A nanobody against an ArsR-type helix-turn-helix protein

How do you grip a small protein surface where charged side chains, polar loops and scraps of hydrocarbon lie side by side? Every polar group you cover gives up water and needs something in return. That is the problem posed by our target, an HTH ArsR-type domain-containing protein from Micrococcaceae. The structures and binding effects here, however plausible, are computed rather than measured.

Here is the target: MAIGLMGNRARVDILRRLSMLGPSTIGRLQAAVDISRPSLNRHLDFLAEAGLVQTDPPAGMRHGKDVVYMVQSSRVRELTQEYISYVEGL

And here is the starting binder, a nanobody: EVQLVESGGGLVQPGGSLRLSCTASGMTSSNNYLGWYRQAPGNQRELAATINNDGTAFYADSVKGRFTISRDKNTVYLQMNSLKPEDTAVYYCHLFEVFSGLISKDYWGQGTQVTVSS

Predicted structure:
Amino acid sequence: MAIGLMGNRARVDILRRLSMLGPSTIGRLQAAVDISRPSLNRHLDFLAEAGLVQTDPPAGMRHGKDVVYMVQSSRVRELTQEYISYVEGL
Amino acid sequence: EVQLVESGGGLVQPGGSLRLSCTASGMTSSNNYLGWYRQAPGNQRELAATINNDGTAFYADSVKGRFTISRDKNTVYLQMNSLKPEDTAVYYCHLFEVFSGLISKDYWGQGTQVTVSS
């Protein structure tokens, strides 16, 4: 549900910063957000599962590699429109 | 120094095709992504497609099934089929070099205009 995703300030902040930065390692992203590393990891896992963020390597295939996060802008726009429609009673 | 040389943009009718290319020189990382971001007027720059040096490709949902990215070492190609007016944008070649979880670098081309209009 768009409301559950867009109602979380940390997740919105992560999406905003990742959109502005472009592809990012977790270290690059953490430098841009005021969120602890464990919390950032949990939110990124949620965002990836929800299809708003892509990762390389995919979840479960990390093998100690540096994960790169990329935002799915079209999905973010779609979710934002759902939120706007809900707020407007549509 | 890193240099990106782009080509292939232009004007096409809806349903048409274009092929972009970009050659990167001066890369030093063993883990890098070479691909394309695009920016329409009034919008933020967004991923269209990118491909890791191991051949793994990533696409925006908005272009899946229509765009195909491929890579031969330091040259990347974006085959854009079934083009729509919504694909109109400046397309920037983008190199993302990963050195560690803390150290990475971005490089951007000068951009090439793609216009899809009847």

Numbering runs sequentially along each chain, with no antibody scheme. Every substitution is in the binder, and each variant is built on the running best and compared with it.

We begin with F58Y/S100D. In CDR2, Phe58 rests against the target's Asp56 and Met70, while Ser100, in CDR3, only grazes the target's Thr25 and Asp66. Here's what the pair is predicted to do: it lowers affinity. Tyr58 adds a hydrogen bond to Asp56, but Asp100 finds no steady partner, and the binder's Gly101 loses its backbone bond to the target's Gly27. Perhaps a carboxylate near Asp66 unsettles the loop. We keep the starting design.

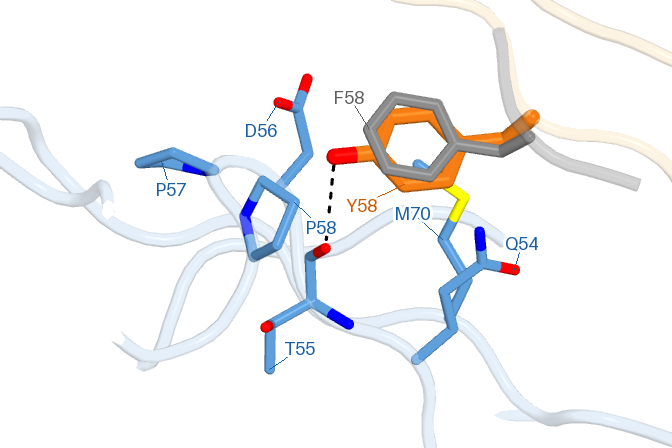
F58Y near the target's Gln54, Thr55, Asp56 and Met70, with the old side chain gray, the new one orange and target residues blue. In every panel, a dashed line is a polar contact in that particular model; the text goes by what most predictions agree on, which may be fewer bonds.

Next comes G101P/D106S. Gly101 hydrogen-bonds through its backbone to the target's Thr25, Gly27 and Asp66, and Asp106 forms a salt bridge with the target's Arg28. This variant is predicted to leave the binder less able to bind. Proline, which has no amide hydrogen, keeps the bonds to Thr25 and Gly27 but merely leans on Asp66. Ser106 hardly reaches Arg28. Either loss could matter, and the starting design stays.

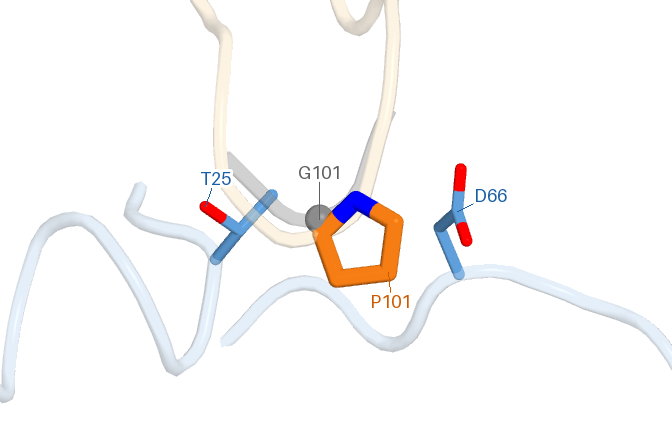
G101P beside the target's Thr25 and Asp66.

Now take F96V/G101K. Phe96, in CDR3, lies against the target's Pro23, Ser24 and Val68, and Gly101 makes those backbone bonds. When we assess this variant, its computed binding is weaker than that of the running best. It has no reliable placement on the target, so we cannot read its contacts. Valine may be too short to span the patch the ring covers.

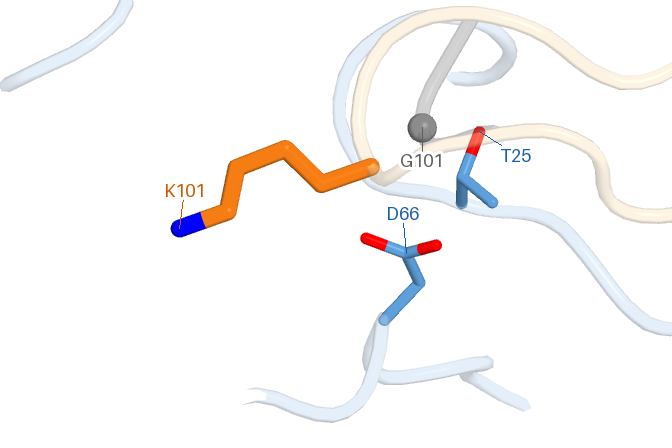
G101K beside the target's Thr25 and Asp66.

D106L, on its own, removes the CDR3 carboxylate that pairs with the target's Arg28. Our annotation is that the binder is predicted to bind far better. Leu106 nestles against the target's Pro23 and Arg28. The binder's Phe96 now reaches Thr25 and Arg28 as well, and its Val98 meets Thr25, although its His94 leaves Pro23. Arginine has a hydrocarbon stem, and covering that stem and the proline ring plausibly pays more than a salt bridge that competes with water. This becomes the running best.

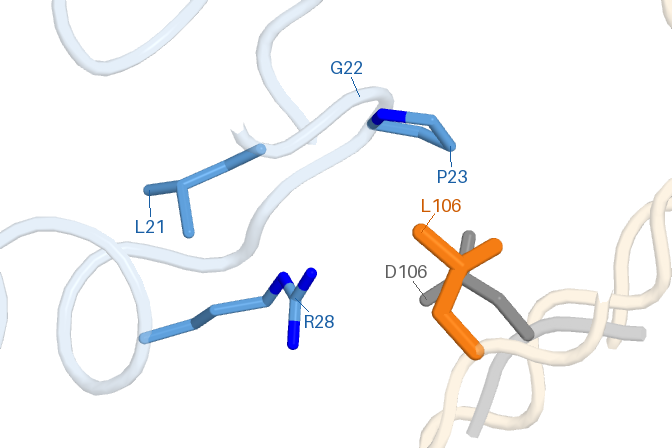
D106L among the target's Leu21, Gly22, Pro23 and Arg28.

In D54P/S100P, we change CDR2's Asp54, which has no steady contact, and Ser100, which skims the target's Thr25 and Asp66. After these substitutions, the binder is expected to show a large loss in affinity. Neither proline engages the target. The binder's Asn52 gains a hydrogen bond to the target's Asp56, but Gly101 loses its bonds to Thr25 and Gly27, and Phe96 leaves Arg28. Proline at 100 may bend its neighbor out of position.

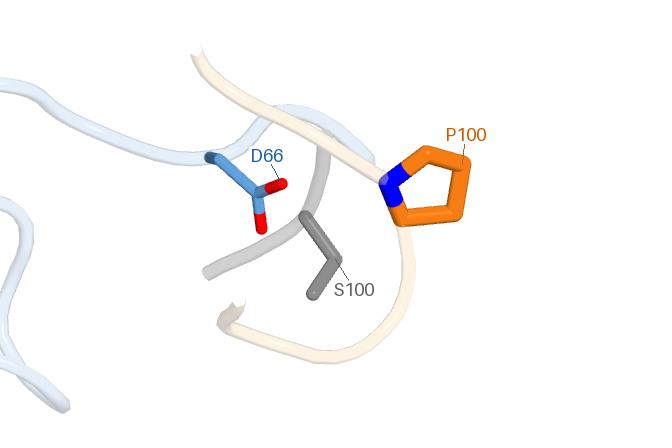
S100P near the target's Asp66.

S104G/L106S replaces a serine that brushes the target's Thr25 and Arg28, along with the leucine lying on Pro23 and Arg28. Note the prediction for this pair: it greatly weakens affinity. No dependable complex emerges. Serine presumably cannot supply leucine's nonpolar cover, and glycine may loosen the loop.

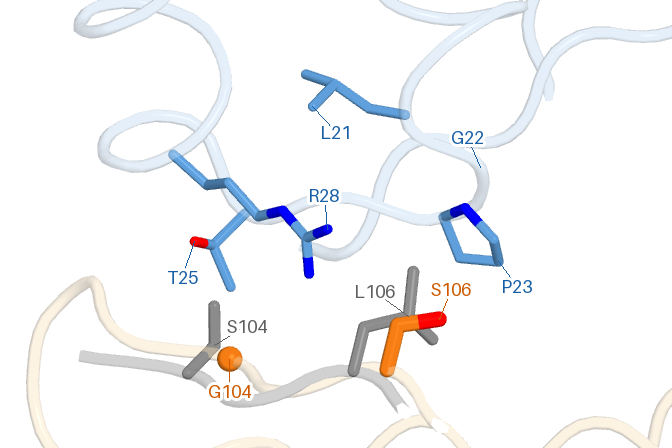
L106S and S104G near the target's Pro23, Thr25 and Arg28.

F96L/S104G changes that same lightly engaged serine together with Phe96, which now spans the target's Pro23, Ser24, Thr25, Arg28 and Val68. Here's what the pair does in the model: it sharply lowers affinity. The binding geometry is uncertain, but losing the broad ring is a plausible cause.

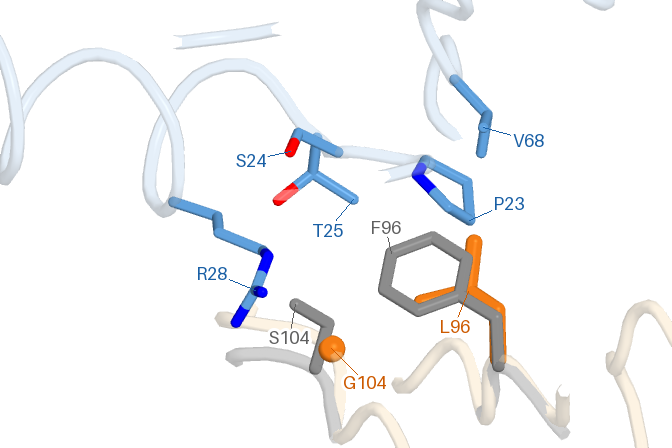
F96L and S104G laid onto the earlier design's pose, with the target's Pro23, Ser24, Thr25, Arg28 and Val68.

With G101I/L106S, we alter the glycine bonded to the target's Thr25, Gly27 and Asp66, and the leucine covering Pro23 and Arg28. This variant is predicted to be far less able to bind. It finds no convincing position. Both ends of the CDR3 grip change at once, so we cannot divide the blame.

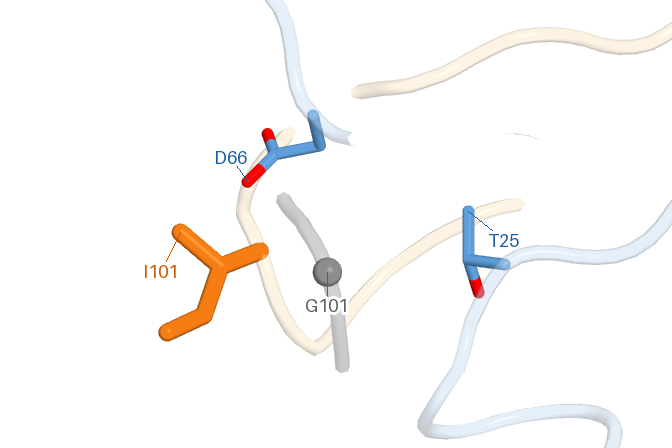
G101I laid onto the earlier design's pose, beside the target's Thr25 and Asp66.

F58H/G101L pairs a change at that glycine with one at the ring resting on the target's Asp56 and Met70. Here the modelled binding is much weaker than that of the running best, and the arrangement is unresolved. Histidine, smaller and more polar than phenylalanine, may cover methionine poorly, though Leu101 could equally be responsible.

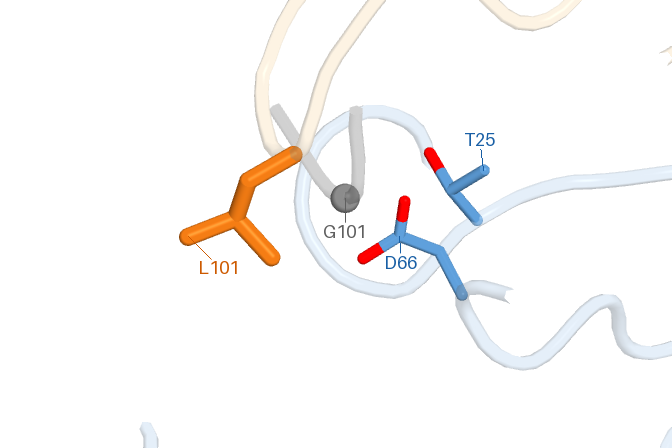
G101L laid onto the earlier design's pose, beside the target's Thr25 and Asp66.

Consider Y59Q/S100R. Tyr59, in CDR2, bonds through its backbone to the target's Gln54 and Gln72, and Ser100 sits at the edge of the interface. We annotate this binder as predicted to bind far worse, with no trustworthy docking. Glutamine could make the same backbone bonds, so the contacts don't explain the result.

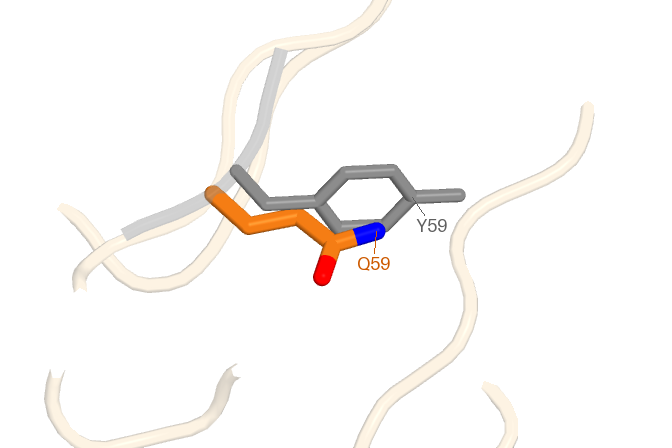
Y59Q, with no target residue close enough to be drawn.

N31I/G101V changes CDR1's Asn31, which has no lasting contact, and the backbone-bonded Gly101. After these substitutions, we expect a steep loss in affinity relative to the running best. The model cannot settle on a complex. Valine branches right beside the backbone and may restrict the loop's shape, but its effect is not isolated.

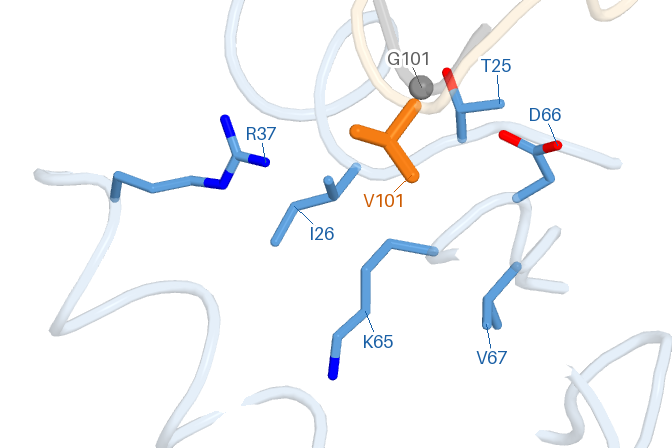
G101V near the target's Thr25, Ile26, Arg37 and Asp66.

In S100R/L102G, both old residues make only glancing contact, Ser100 with the target's Thr25 and Asp66, and Leu102 with its Gly27 and Arg37. Note the computed effect: affinity weakens greatly. Arg100 scarcely meets Asp66. Gly102 makes backbone bonds to Thr25 and Asp66, but the binder's Phe96 and Val98 pull away from Thr25, and Phe96 from Arg28. The loop seems to rearrange at the cost of its packing.

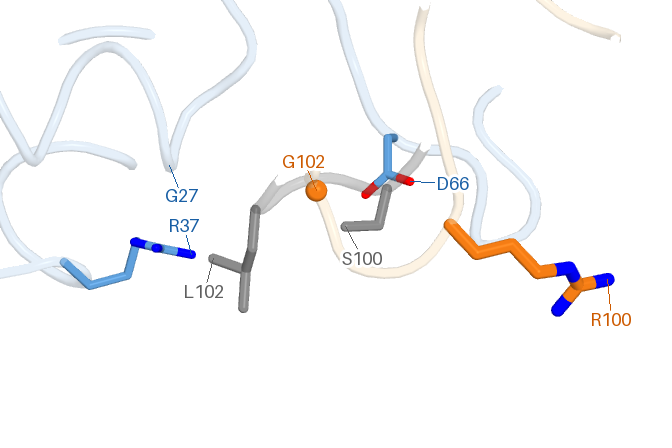
L102G and S100R near the target's Gly27, Arg37 and Asp66.

V98S/L106Y replaces the valine against the target's Thr25 and the leucine against Pro23 and Arg28. Here's what this is predicted to do: it cuts affinity severely. There is no credible bound structure to inspect. Serine offers less nonpolar surface, and tyrosine may be too bulky where leucine fits.

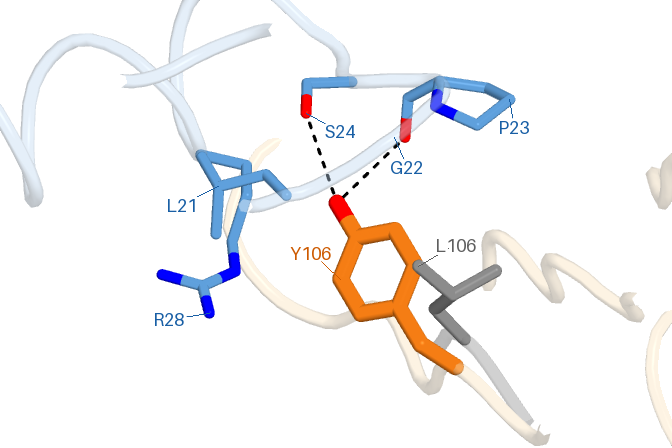
L106Y near the target's Gly22, Pro23, Ser24 and Arg28.

Y33S/G101L brings us to CDR1's Tyr33, which hydrogen-bonds to the target's Asp56 and lies against both it and Val68. The backbone-bonded Gly101 changes too. This variant is expected to be much less able to bind, and its placement is in doubt. Serine probably leaves a gap over Val68, though Leu101 again clouds the reading.

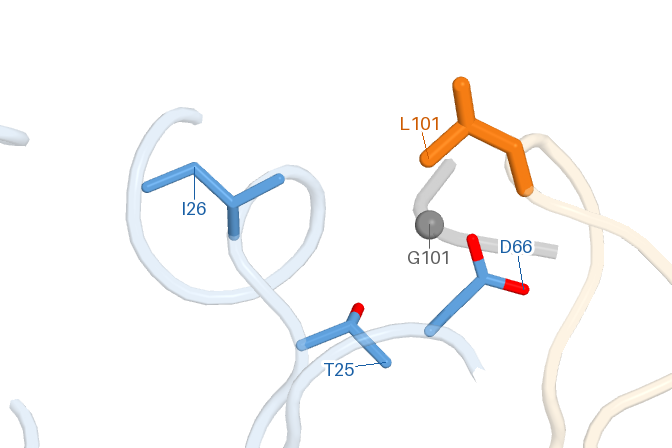
G101L laid onto the earlier design's pose, near the target's Thr25, Ile26 and Asp66.

N52Q/F96L alters a CDR2 asparagine that just reaches the target's Asp56, and the ring at the center of the CDR3 patch. This variant's predicted binding is far weaker than that of the running best. Gln52 remains marginal. Leu96 holds the target's Pro23 and Val68 but loses Ser24, Thr25 and Arg28, and a new hydrogen bond from the binder's Ser104 to Thr25 apparently cannot compensate. Being hydrophobic seems insufficient at 96 without the ring's breadth.

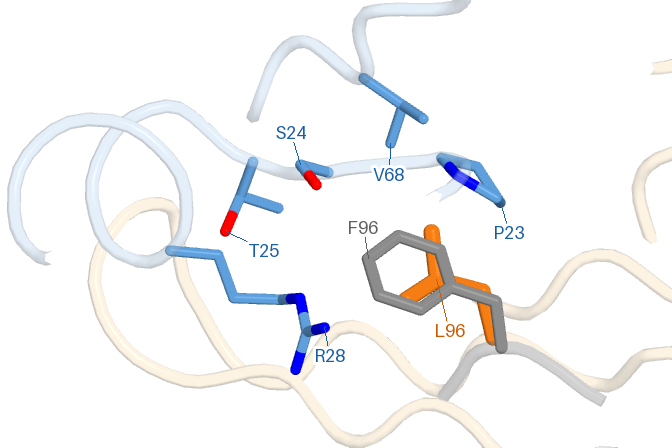
F96L among the target's Pro23, Ser24, Thr25, Arg28 and Val68.

G101M changes only the glycine bonded to the target's Thr25, Gly27 and Asp66. The annotation this time is that the binder is computed to bind far worse. Yet Met101 keeps all those bonds and adds contact with the target's Ile26, so the contacts don't account for the loss. Possibly a side chain here carries a cost that nonpolar contact alone cannot repay.

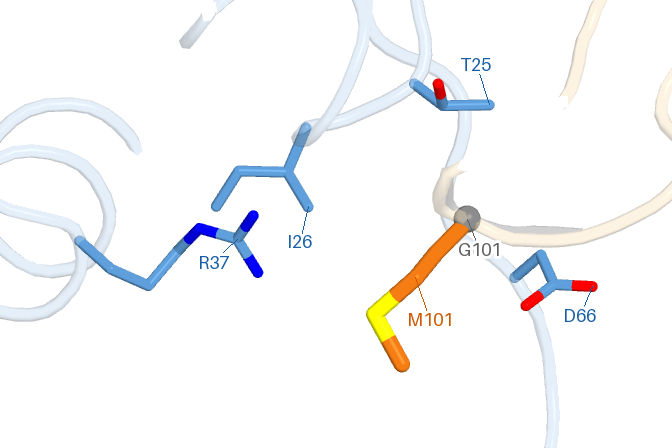
G101M near the target's Thr25, Ile26, Arg37 and Asp66.

Y33K/S100N replaces the tyrosine on the target's Asp56 and Val68, and the peripheral Ser100. After this pair, the binder is predicted to lose a great deal of affinity, and its position is indeterminate. Lysine might pair with Asp56, but its charge may suit Val68 poorly. Asn100 could also contribute.

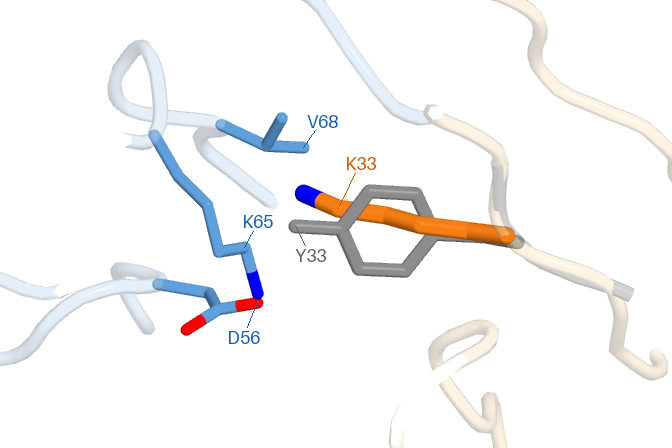
Y33K laid onto the earlier design's pose, near the target's Asp56, Lys65 and Val68.

G101R/L102D changes neighbors: the glycine bonded to the target's Thr25, Gly27 and Asp66, and the leucine that grazes Gly27 and Arg37. Note the prediction here: affinity improves. Arg101 keeps the backbone bonds, forms a salt bridge with Asp66 and hydrogen-bonds to the backbone of the target's Lys65. Asp102 pairs with Arg37, and the binder's Asn52 gains a bond to the target's Asp56. So position 101 can hold a large side chain. Matching charges is the likely benefit, though neither substitution can claim it alone. This is the new running best.

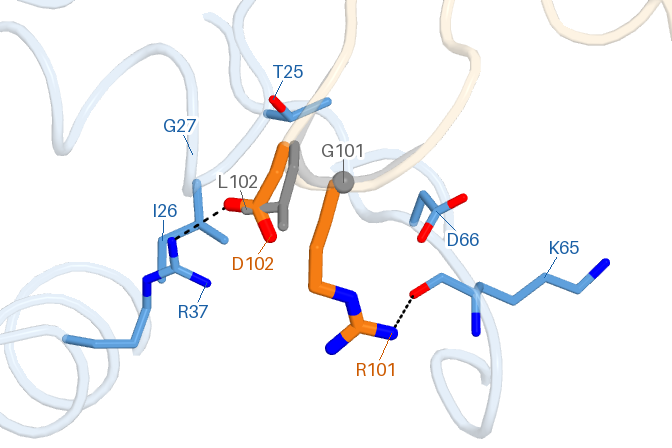
G101R and L102D near the target's Gly27, Arg37, Lys65 and Asp66.

Y33L/F58Y changes the tyrosine on the target's Asp56 and Val68, and the phenylalanine on Asp56 and Met70. Here's what the pair is predicted to do: it raises affinity. Leu33 gives up the hydrogen bond but touches Asp56, Val68 and Met70, while Tyr58 supplies a bond to Asp56 and reaches the target's Thr55. The binder's Thr50 now meets Met70 and its Gln44 meets the target's Ser19, although Arg101 lets go of Lys65. The two positions appear to trade jobs. F58Y fared differently alongside S100D in the starting design, so context seems to matter. We keep both substitutions.

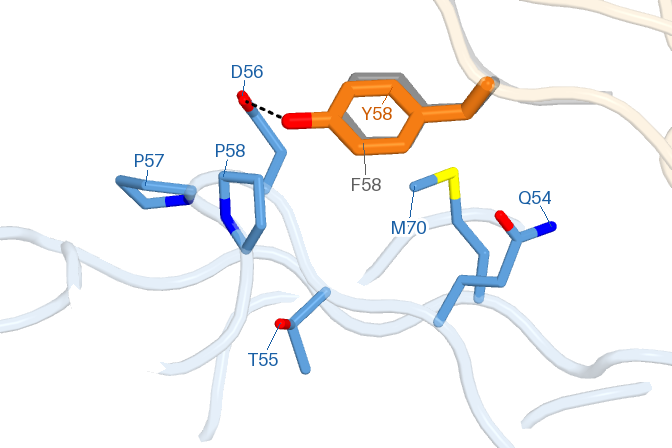
F58Y near the target's Gln54, Thr55, Asp56 and Met70.

That variant is the best overall. It carries Y33L/F58Y/G101R/L102D/D106L, has a confidently modelled interface, and is predicted to bind far better than the starting design.

Its sequence is: EVQLVESGGGLVQPGGSLRLSCTASGMTSSNNLLGWYRQAPGNQRELAATINNDGTAYYADSVKGRFTISRDKNTVYLQMNSLKPEDTAVYYCHLFEVFSRDISKLYWGQGTQVTVSS

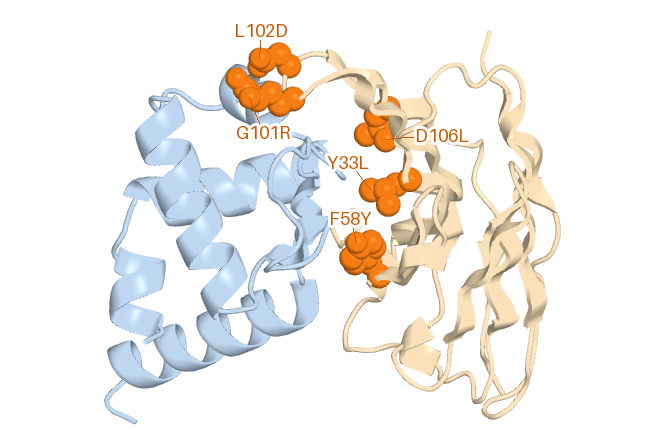
The whole final complex, with the target pale blue, the binder pale orange and the side chains that differ from the start as orange spheres.

So what does this target want? The predictions favor nonpolar cover around its Pro23, Thr25 and Arg28, supplied by a broad ring at binder position 96, valine at 98 and leucine at 106. Leu106 is the only gain traced to a single substitution. At the CDR3 tip, they favor keeping the backbone bonds from 101 to the target's Thr25, Gly27 and Asp66, with Arg101 beside Asp66 and Asp102 facing Arg37. The Asp102 salt bridge persists in the final model, whereas the Arg101 one is less certain.

Over the target's Asp56, Val68 and Met70, the predictions favor Leu33 together with Tyr58, with Asn52 also bonding to Asp56. Other binder contacts hold throughout the improvements, without being tested singly: Tyr37 on Pro23, Glu46 with Arg77, Leu47 on Met70, and Tyr59 and Asp61 with Gln72.

They disfavor shrinking Phe96, putting serine or tyrosine at 106, placing a nonpolar side chain at 101, and replacing Ser100, although most of those warnings come from paired substitutions.